# Reading an antibody interface on a bacterial UPF0033 domain

The target is a UPF0033 domain-containing protein from Bacteria.

Target sequence: METLDLRGLLCPLTWARTKYALSRLKPGADLLVLVDHRPAVPDIRRNAEETGNEVVSSRETDPGVWEMVLRKG

Starting antibody, heavy chain (HC) then light chain (LC), each numbered sequentially: VH: QVQLVQSGAEVKETGESLNISCKVSGNSFTDYFVSWVRQMPGNGLEWMGRINLYSSYTNYRPSFQGHVTISADKSTSTAYLQWRSLKASDTAMYYCARRSYEDDDDGDYYYVLNIWGQGTMVTVSS VL: EIVMTQSPLTLPVTPGAPASISCRSSQSLLDSDGNILRDWYLQKPGQSPQLLIYLISKRASGVPDRFSGSGSGTDFTLKISRVEAEDVGVYYCMQFDKNVDFGQGTRLEIK

Co-folded model of the target and the binder:
Amino acid sequence: METLDLRGLLCPLTWARTKYALSRLKPGADLLVLVDHRPAVPDIRRNAEETGNEVVSSRETDPGVWEMVLRKG
Amino acid sequence: QVQLVQSGAEVKETGESLNISCKVSGNSFTDYFVSWVRQMPGNGLEWMGRINLYSSYTNYRPSFQGHVTISADKSTSTAYLQWRSLKASDTAMYYCARRSYEDDDDGDYYYVLNIWGQGTMVTVSS
Amino acid sequence: EIVMTQSPLTLPVTPGAPASISCRSSQSLLDSDGNILRDWYLQKPGQSPQLLIYLISKRASGVPDRFSGSGSGTDFTLKISRVEAEDVGVYYCMQFDKNVDFGQGTRLEIK
């Protein structure tokens, strides 16, 4: 599973980098995304789903840090 | 309203250590990032790095990494900028600045450095 | 790391005249729309910097409409339609990414 560390980045860069990473994956592959910018979580979820990808999981693993698992559609 | 209050001016000698602080006060439910910005006498602004006060994750401008330490105490909402051994070239004004997340009327997201501390003047003599 | 180059570095302006400051980034938009995180800041004499323009063209709260921003790609511009005495100070462009990169500054002076 590929990991994308976006800590320290803000919207809309957080989605832009995620979109690029997903574009390089084959359908069914998973991407682990790390963010520490709270608005990035709903922004990545919305954009991933709108572009045909799945949000497999999203959780706050440490206070202020989220791990999102996305599946390429 | 959110305010950033920095520790007072410092007069130091080369080789001494220093820890200056930036306390975030007031109500805020936006992001927890604080940046440090250096302004050497007669010069422009230089971003040094940022810290997420909550997670303690830190990004440094590469030229400052290893030369300063940025840290935080989330229980007091305070960021710190630290030197183990000051140099004369560390003489500068140091600002902390907080980014805020805001929606505009069209629902677009944006992030700006719109809250700045008053500055901490650090003077290092040999 | 991105170098932000401002022009001019010093800008003497007659009161009431227009002013224009340009900023160019050293890299193109290879991997995102990150250029929309481009701001302009003003540092008045003896003060902390203050935000003027964010997202290339949006005015911050309380900023007069004589200030405007535009740009695309690697180039963006701050314009002041009629300079007033209170506009004196140093103007900085900024681009946000993992690093935050400021331009060198443009000192606006009344002549």

Nothing here was tested in a laboratory: the structures, and every gain or loss in binding, are a model's predictions.

## CDR-H1 and CDR-H2 against R7, G8 and H37

The first variant carried HC R50P + Y57R + Y111L, and computed binding went down sharply from the starting design. In that design, R50 in CDR-H2 hydrogen-bonded to the backbone of the target's G8, and Y57 in the same loop lay against the target's R7. Y111, in CDR-H3, only came near L10 and H37. The model found no reliable placement for the variant, so its new contacts can't be read. One plausible problem is R57, which would bring positive charge to the already positive R7. The starting design remained the working design.

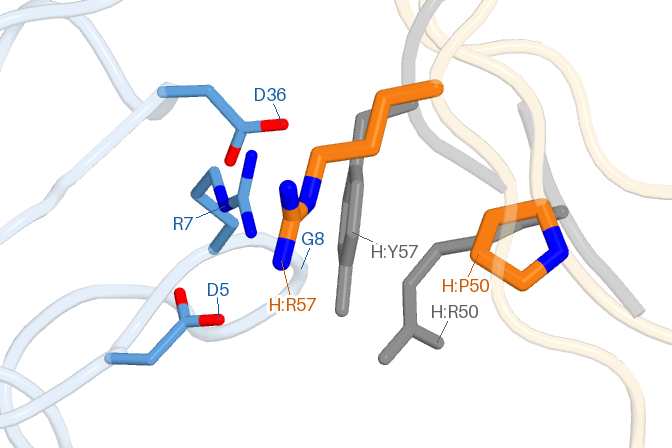
HC Y57R and R50P laid onto the earlier design's pose, near target residues D5, R7, G8 and D36, with old side chains gray, new ones orange and the target's blue. In every panel, a dashed line is a polar contact in that particular model; some don't hold up in repeat predictions, and the text doesn't count them.

Next came HC D31W + S55Y + Y57T. The modelled interaction got much weaker, and the working design was kept. D31, in CDR-H1, had rested against the target's H37 and hydrogen-bonded to the backbone of R38. S55 sat loosely near D36, P63 and V65, while Y57 covered R7. Again the model offered no dependable pose. Tryptophan can't supply the negative charge that D31 holds beside R38, which may have contributed.

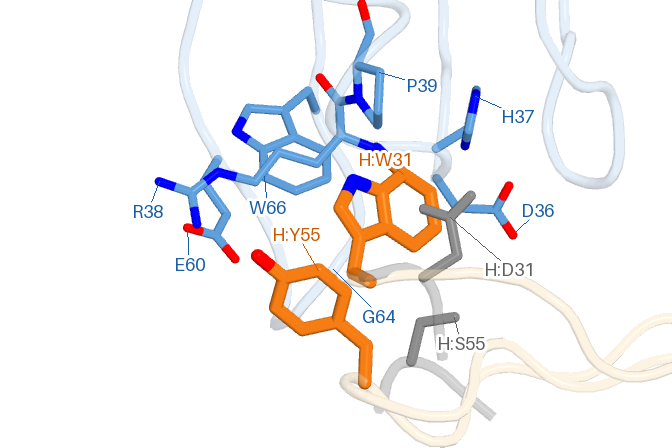
HC D31W and S55Y, with target residues D36, H37, R38, P39, E60, G64 and W66.

The variant with HC Y32N + F33Y + Y57I also lost computed binding, though less severely, and it was not carried forward. Y32 had made only slight contact with the target's R38. Its CDR-H1 neighbor F33 was far more engaged, lying against G8, L10, D36 and H37. No trustworthy pose came back for the substitutions. Isoleucine has no aromatic ring to set against R7, so position 57 may be part of the cause.

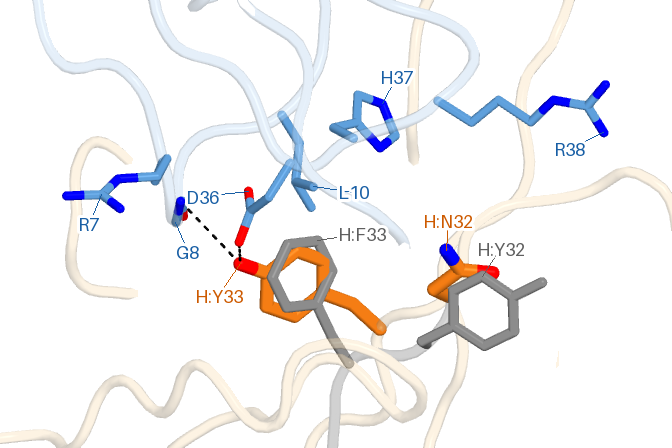
HC F33Y and Y32N, with target residues R7, G8, L10, D36, H37 and R38.

## Both chains around L10, P12 and R17

With HC F33Y + E102I + LC I36T + R38L, computed binding hardly moved, and the working design stayed in place. This time the contacts were readable. Y33 kept its place against the target's G8 and D36 and added hydrogen bonds to D36 and to the backbone of G8, but it lost L10 and H37. T36, in CDR-L1, no longer touched P12, as I36 had. HC E102 and LC R38 had no steady target contact before or after substitution. Elsewhere, HC R50 and N52 lost their hydrogen bonds to the backbones of G8 and D36, while HC R99 gained one to G8. Tyrosine's added polar group probably suits acidic D36, with the losses offsetting that benefit.

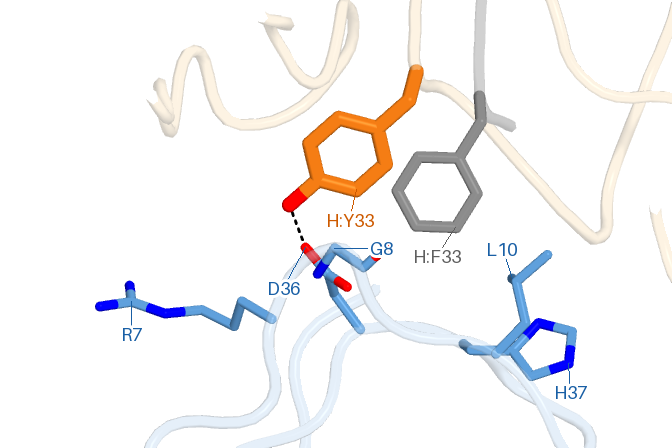
HC F33Y, with target residues R7, G8, L10, D36 and H37.

HC D31L + Y54G + LC F96L came next, and the predicted binding dropped a long way, so none of the three was kept. Y54, in CDR-H2, had covered the target's P63 and G64. F96, in CDR-L3, had sat against L10 and L13, and D31 had held its place by H37 and R38. The variant's pose was too uncertain to interpret. Glycine has no side chain to cover P63, a likely but unproven share of the loss.

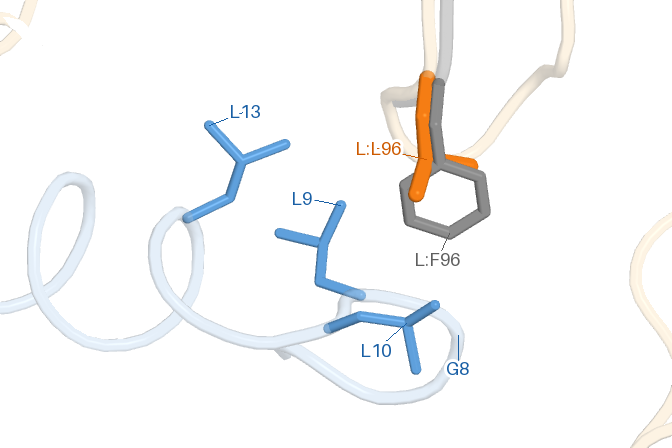
LC F96L, with target residues G8, L9, L10 and L13.

In the variant with HC F33Y + LC D97I + K98L, the modelled interaction again became much weaker, leaving the working design unchanged. D97, in CDR-L3, had formed a salt bridge with the target's R17. Its neighbor K98 had hydrogen-bonded to the backbones of D5 and R7 and rested against L9. No solid pose emerged. Isoleucine carries no charge and so can't pair with R17, which may explain part of the drop.

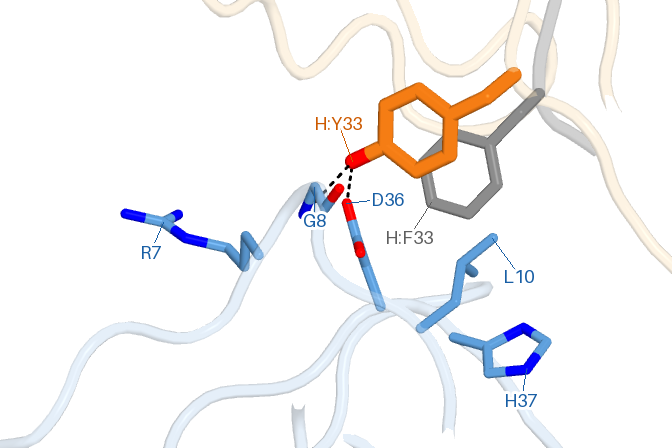
HC F33Y, with target residues R7, G8, L10, D36 and H37.

HC D31N + N59M + LC F96L followed, and computed binding went down plainly. The working design was retained. D31 and F96 had the contacts already described, with H37 and R38 for the first and L10 and L13 for the second. N59, in CDR-H2, had only brushed the target's R7 and G8. The new arrangement could not be placed with confidence. Asparagine is close to aspartate in size but has no charge, so the lost attraction to R38 may matter.

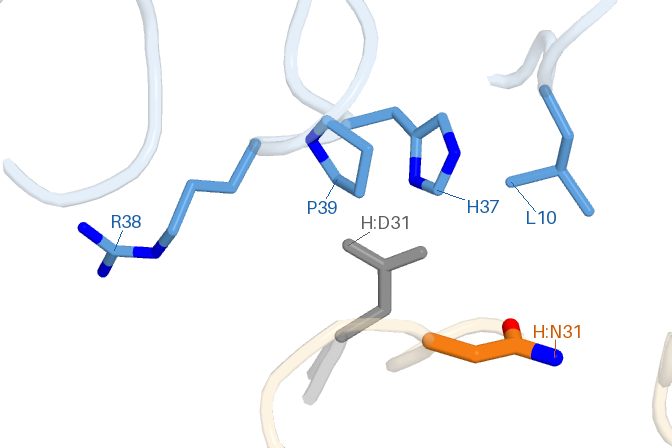
HC D31N, with target residues L10, H37, R38 and P39.

The next variant combined HC Y54S + Y101V + LC D97R + K98Y. Its computed binding fell steeply, and it was set aside. Y54 had covered the target's P63 and G64, and Y101, in CDR-H3, had lain against P39. In CDR-L3, D97 had paired with R17, and K98 had reached the backbones of D5 and R7. The model gave no firm pose. Arginine at 97 would place positive charge near positive R17, a reasonable suspect among four simultaneous substitutions.

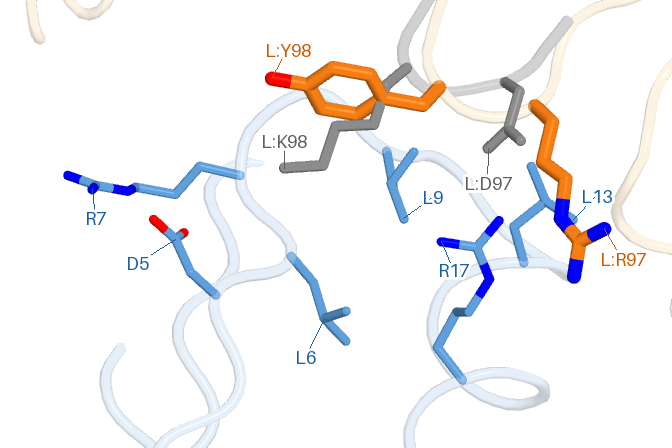
LC K98Y and D97R laid onto the earlier design's pose, with target residues D5, L6, R7, L9, L13 and R17.

HC N52G + S55K + LC G34L + I36Y fared no better: the modelled interaction weakened greatly, and the working design did not change. N52, in CDR-H2, had hydrogen-bonded to the backbone of the target's D36, with S55 loosely alongside. In CDR-L1, I36 had rested on P12 and G34 had come near L13. No reliable pose was available. Glycine can't make the side-chain hydrogen bond that N52 made, which probably hurt.

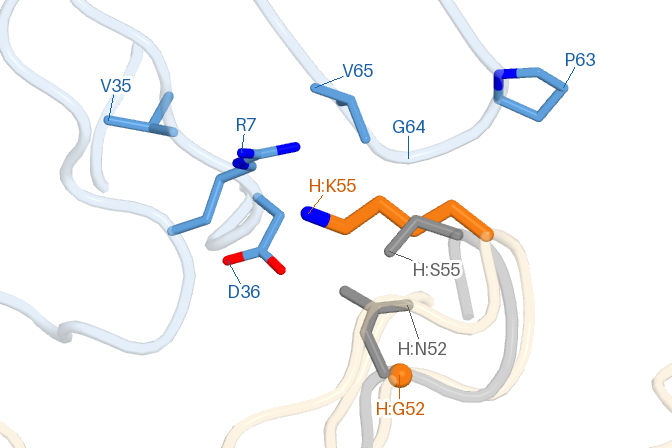
HC S55K and N52G laid onto the earlier design's pose, with target residues R7, V35, D36, P63, G64 and V65.

## The P63 edge, the P12 patch and CDR-H3

With HC Y54L + Y57F + LC N35M, computed binding went up, and this variant became the working design. L54 still covered the target's P63 and G64, and F57 still lay against R7. The new contact came from CDR-L1: N35 had touched nothing steadily, whereas M35 reached P12, L13 and A16. Methionine's long, nonpolar side chain suits that greasy patch, so it may have helped, although the three substitutions were never separated.

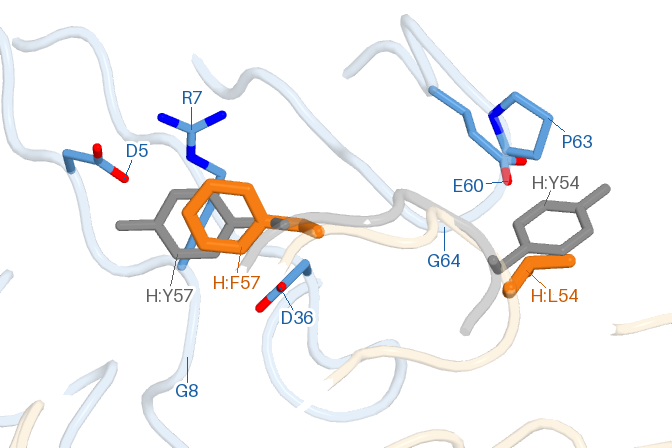
HC Y57F and Y54L, with target residues D5, R7, G8, D36, E60, P63 and G64.

HC F33Y + R99H + D108Y + Y111D was then built on that design. The predicted binding rose by a large margin, and all four substitutions were carried forward. The antibody shifted on the target. Y33 hydrogen-bonded to D36 and to the backbone of G8, and H99 kept R99's place against L10. In CDR-H3, Y108 reached W15 and N47, where D108 had touched nothing steadily. D111 stayed by L10, gave up H37 and P39, and formed a backbone-to-backbone hydrogen bond with C11. On the light chain, D97 lost its salt bridge with R17. Tyrosine at 108 offers a broad aromatic surface that aspartate lacks, which may have helped. F33Y had brought no gain in earlier combinations, so it can't be given the credit.

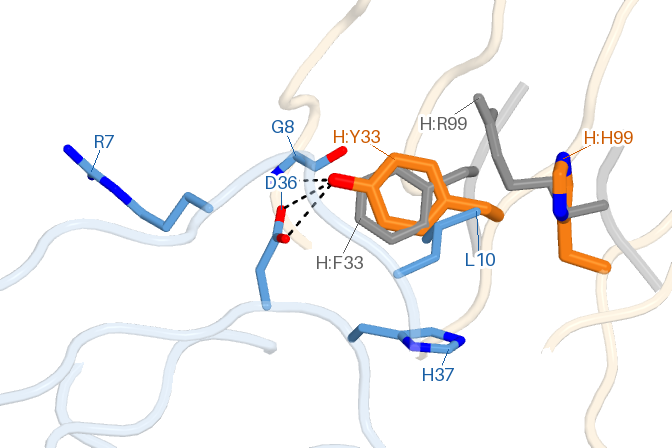
HC F33Y and R99H, with target residues R7, G8, L10, D36 and H37.

The variant with HC V34F + L53P + LC R38L also gained computed binding, and it became the working design. None of the three residues had steady target contact before or after, so the contacts don't explain the gain directly. Changes did appear elsewhere. HC N52 and S55 engaged the side of D36 more fully, D111 added a side-chain hydrogen bond to the backbone of C11, and Y108 moved from W15 and N47 to P12.

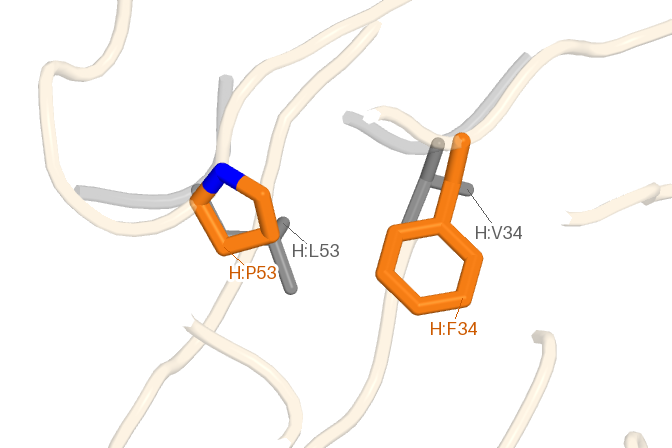
HC V34F and L53P, with no target residue close enough to be drawn.

HC L54Y + Y108H + D111Y + LC F96L came next, and computed binding collapsed, so the working design stood. Y54 still covered the target's P63 and G64. H108 left P12 and came only loosely near R46 and N47, and L96 touched L10 and L13 only lightly. Y111 kept L10, C11 and H37 and added P39, but lost the side-chain hydrogen bonds D111 had made to H37 and to the backbone of C11. The salt bridge between LC D97 and R17 returned without rescuing the variant. Replacing a small, charged aspartate with a bulky, neutral tyrosine is one likely cost.

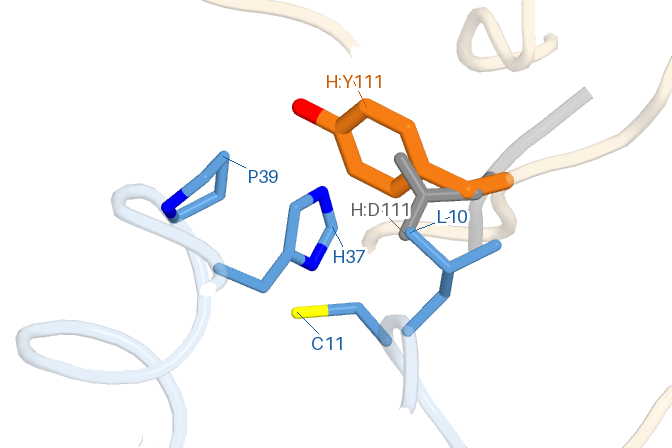
HC D111Y, with target residues L10, C11, H37 and P39.

## CDR-H3 over P12, R46 and H37

HC F57Y + Y108D + Y110W + LC M35A weakened the modelled interaction, and it was not adopted. Y57 kept the target's R7 but lost D36, and W110 stayed on P12 as Y110 had. D108 exchanged P12 for a salt bridge with R46 and a hydrogen bond to N47, but sat near the like-charged D43. Meanwhile HC D103 lost its own salt bridge with R46. A35 touched nothing steadily, where M35 had covered P12 and A16. Alanine is probably too short to fill that space.

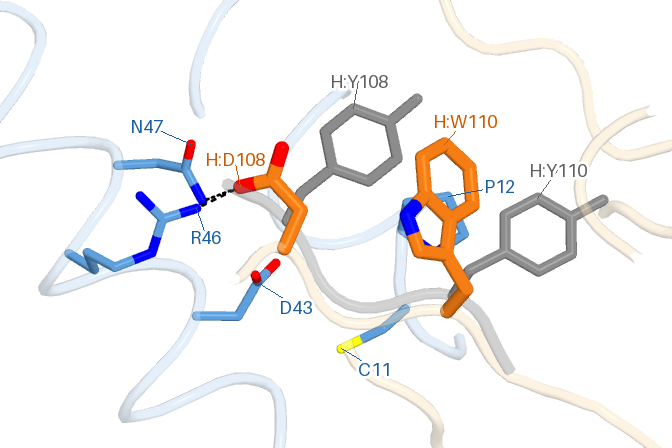
HC Y108D and Y110W, with target residues C11, P12, D43, R46 and N47.

For HC N52H + Y108W + Y110M, computed binding went down heavily, and the working design was kept. N52 had hydrogen-bonded to both the side chain and the backbone of the target's D36, while Y108 and Y110 had lain on P12. No dependable pose replaced these contacts. Histidine is larger than asparagine and may not fit as neatly beside D36, but the cause remains open.

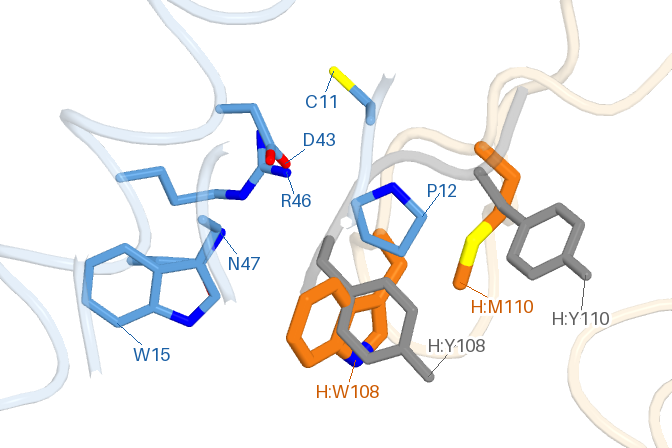
HC Y108W and Y110M, with target residues C11, P12, W15, D43, R46 and N47.

The variant with HC L54Y + H99Y + D111Y also suffered a large predicted loss, and nothing was carried forward. Y54 held P63 and G64 and even gained a hydrogen bond to the target's E60, while Y99 stayed on L10. Y111 again gained P39 but gave up the side-chain hydrogen bonds to H37 and the backbone of C11. HC D31 also lost R38. As before, the missing aspartate charge beside H37 is a plausible cause, though L54Y accompanied D111Y both times.

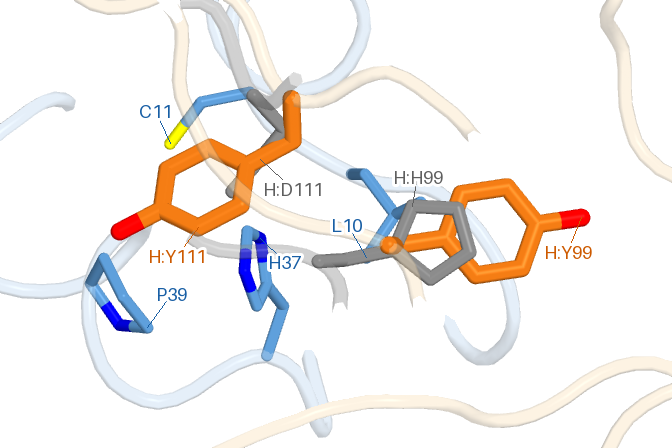
HC D111Y and H99Y, with target residues L10, C11, H37 and P39.

With HC R50S + L54Q + LC D97T, the modelled interaction became far weaker, so the working design remained. S50 had no steady target contact, whereas R50 had rested on L10 and hydrogen-bonded to the backbone of G8. Q54 still covered P63 and G64, and T97 stayed as loosely near L13 as D97 had been. Serine is probably too short to replace arginine's reach.

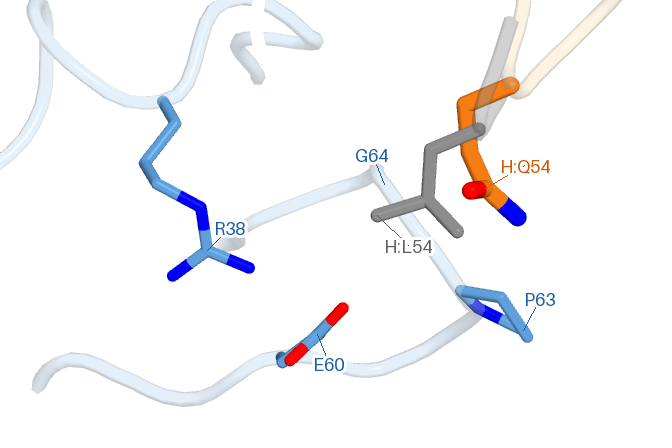
HC L54Q, with target residues R38, E60, P63 and G64.

The best design overall was therefore the one carrying HC F33Y + V34F + L53P + Y54L + Y57F + R99H + D108Y + Y111D and LC N35M + R38L, with computed binding far above the start.

Final design, heavy chain then light chain: VH: QVQLVQSGAEVKETGESLNISCKVSGNSFTDYYFSWVRQMPGNGLEWMGRINPLSSFTNYRPSFQGHVTISADKSTSTAYLQWRSLKASDTAMYYCARHSYEDDDDGYYYDVLNIWGQGTMVTVSS VL: EIVMTQSPLTLPVTPGAPASISCRSSQSLLDSDGMILLDWYLQKPGQSPQLLIYLISKRASGVPDRFSGSGSGTDFTLKISRVEAEDVGVYYCMQFDKNVDFGQGTRLEIK

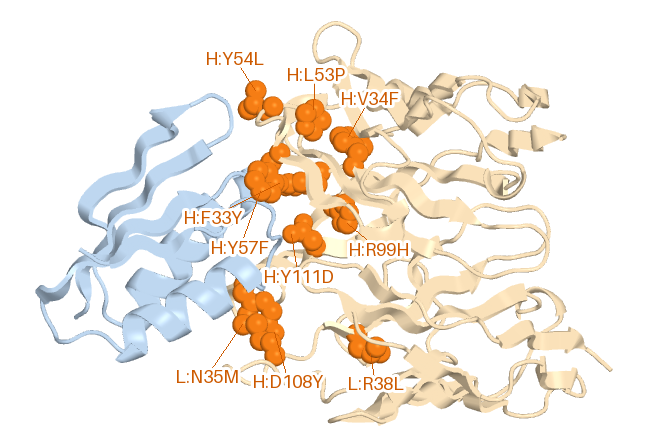
The whole final complex, with the target pale blue, the antibody pale orange and the side chains that differ from the start as orange spheres.

## What this target wants from a binder

The predictions favor a heavy chain that supplies most of the grip. In CDR-H1, they favor a negative charge at 31, beside the target's R38; every replacement tried there came with a loss. Tyrosine at 33 suits D36 and L10, but its results depended on its companions. In CDR-H2, a long, basic arginine at 50 reaches G8, small polar residues at 52 and 55 suit D36, and an aromatic ring at 57 suits R7. Leucine at 54 covers P63 and G64 well, but similar contacts from tyrosine or glutamine did not prevent losses.

In CDR-H3, the best design places tyrosines at 108 and 110 on P12, and aspartate at 111 by C11 and H37. Substitutions at these positions accompanied losses, though never alone. On the light chain, a long nonpolar side chain at 35 suits P12 and A16, and phenylalanine at 96 suits L13. The salt bridge from D97 to R17 looks dispensable, since the best design lacks it.

What to avoid, on these predictions, is adding positive charge beside R7, shortening R50, or trading D111 for a bulky tyrosine. Because substitutions always came in groups, these are leanings rather than proven rules.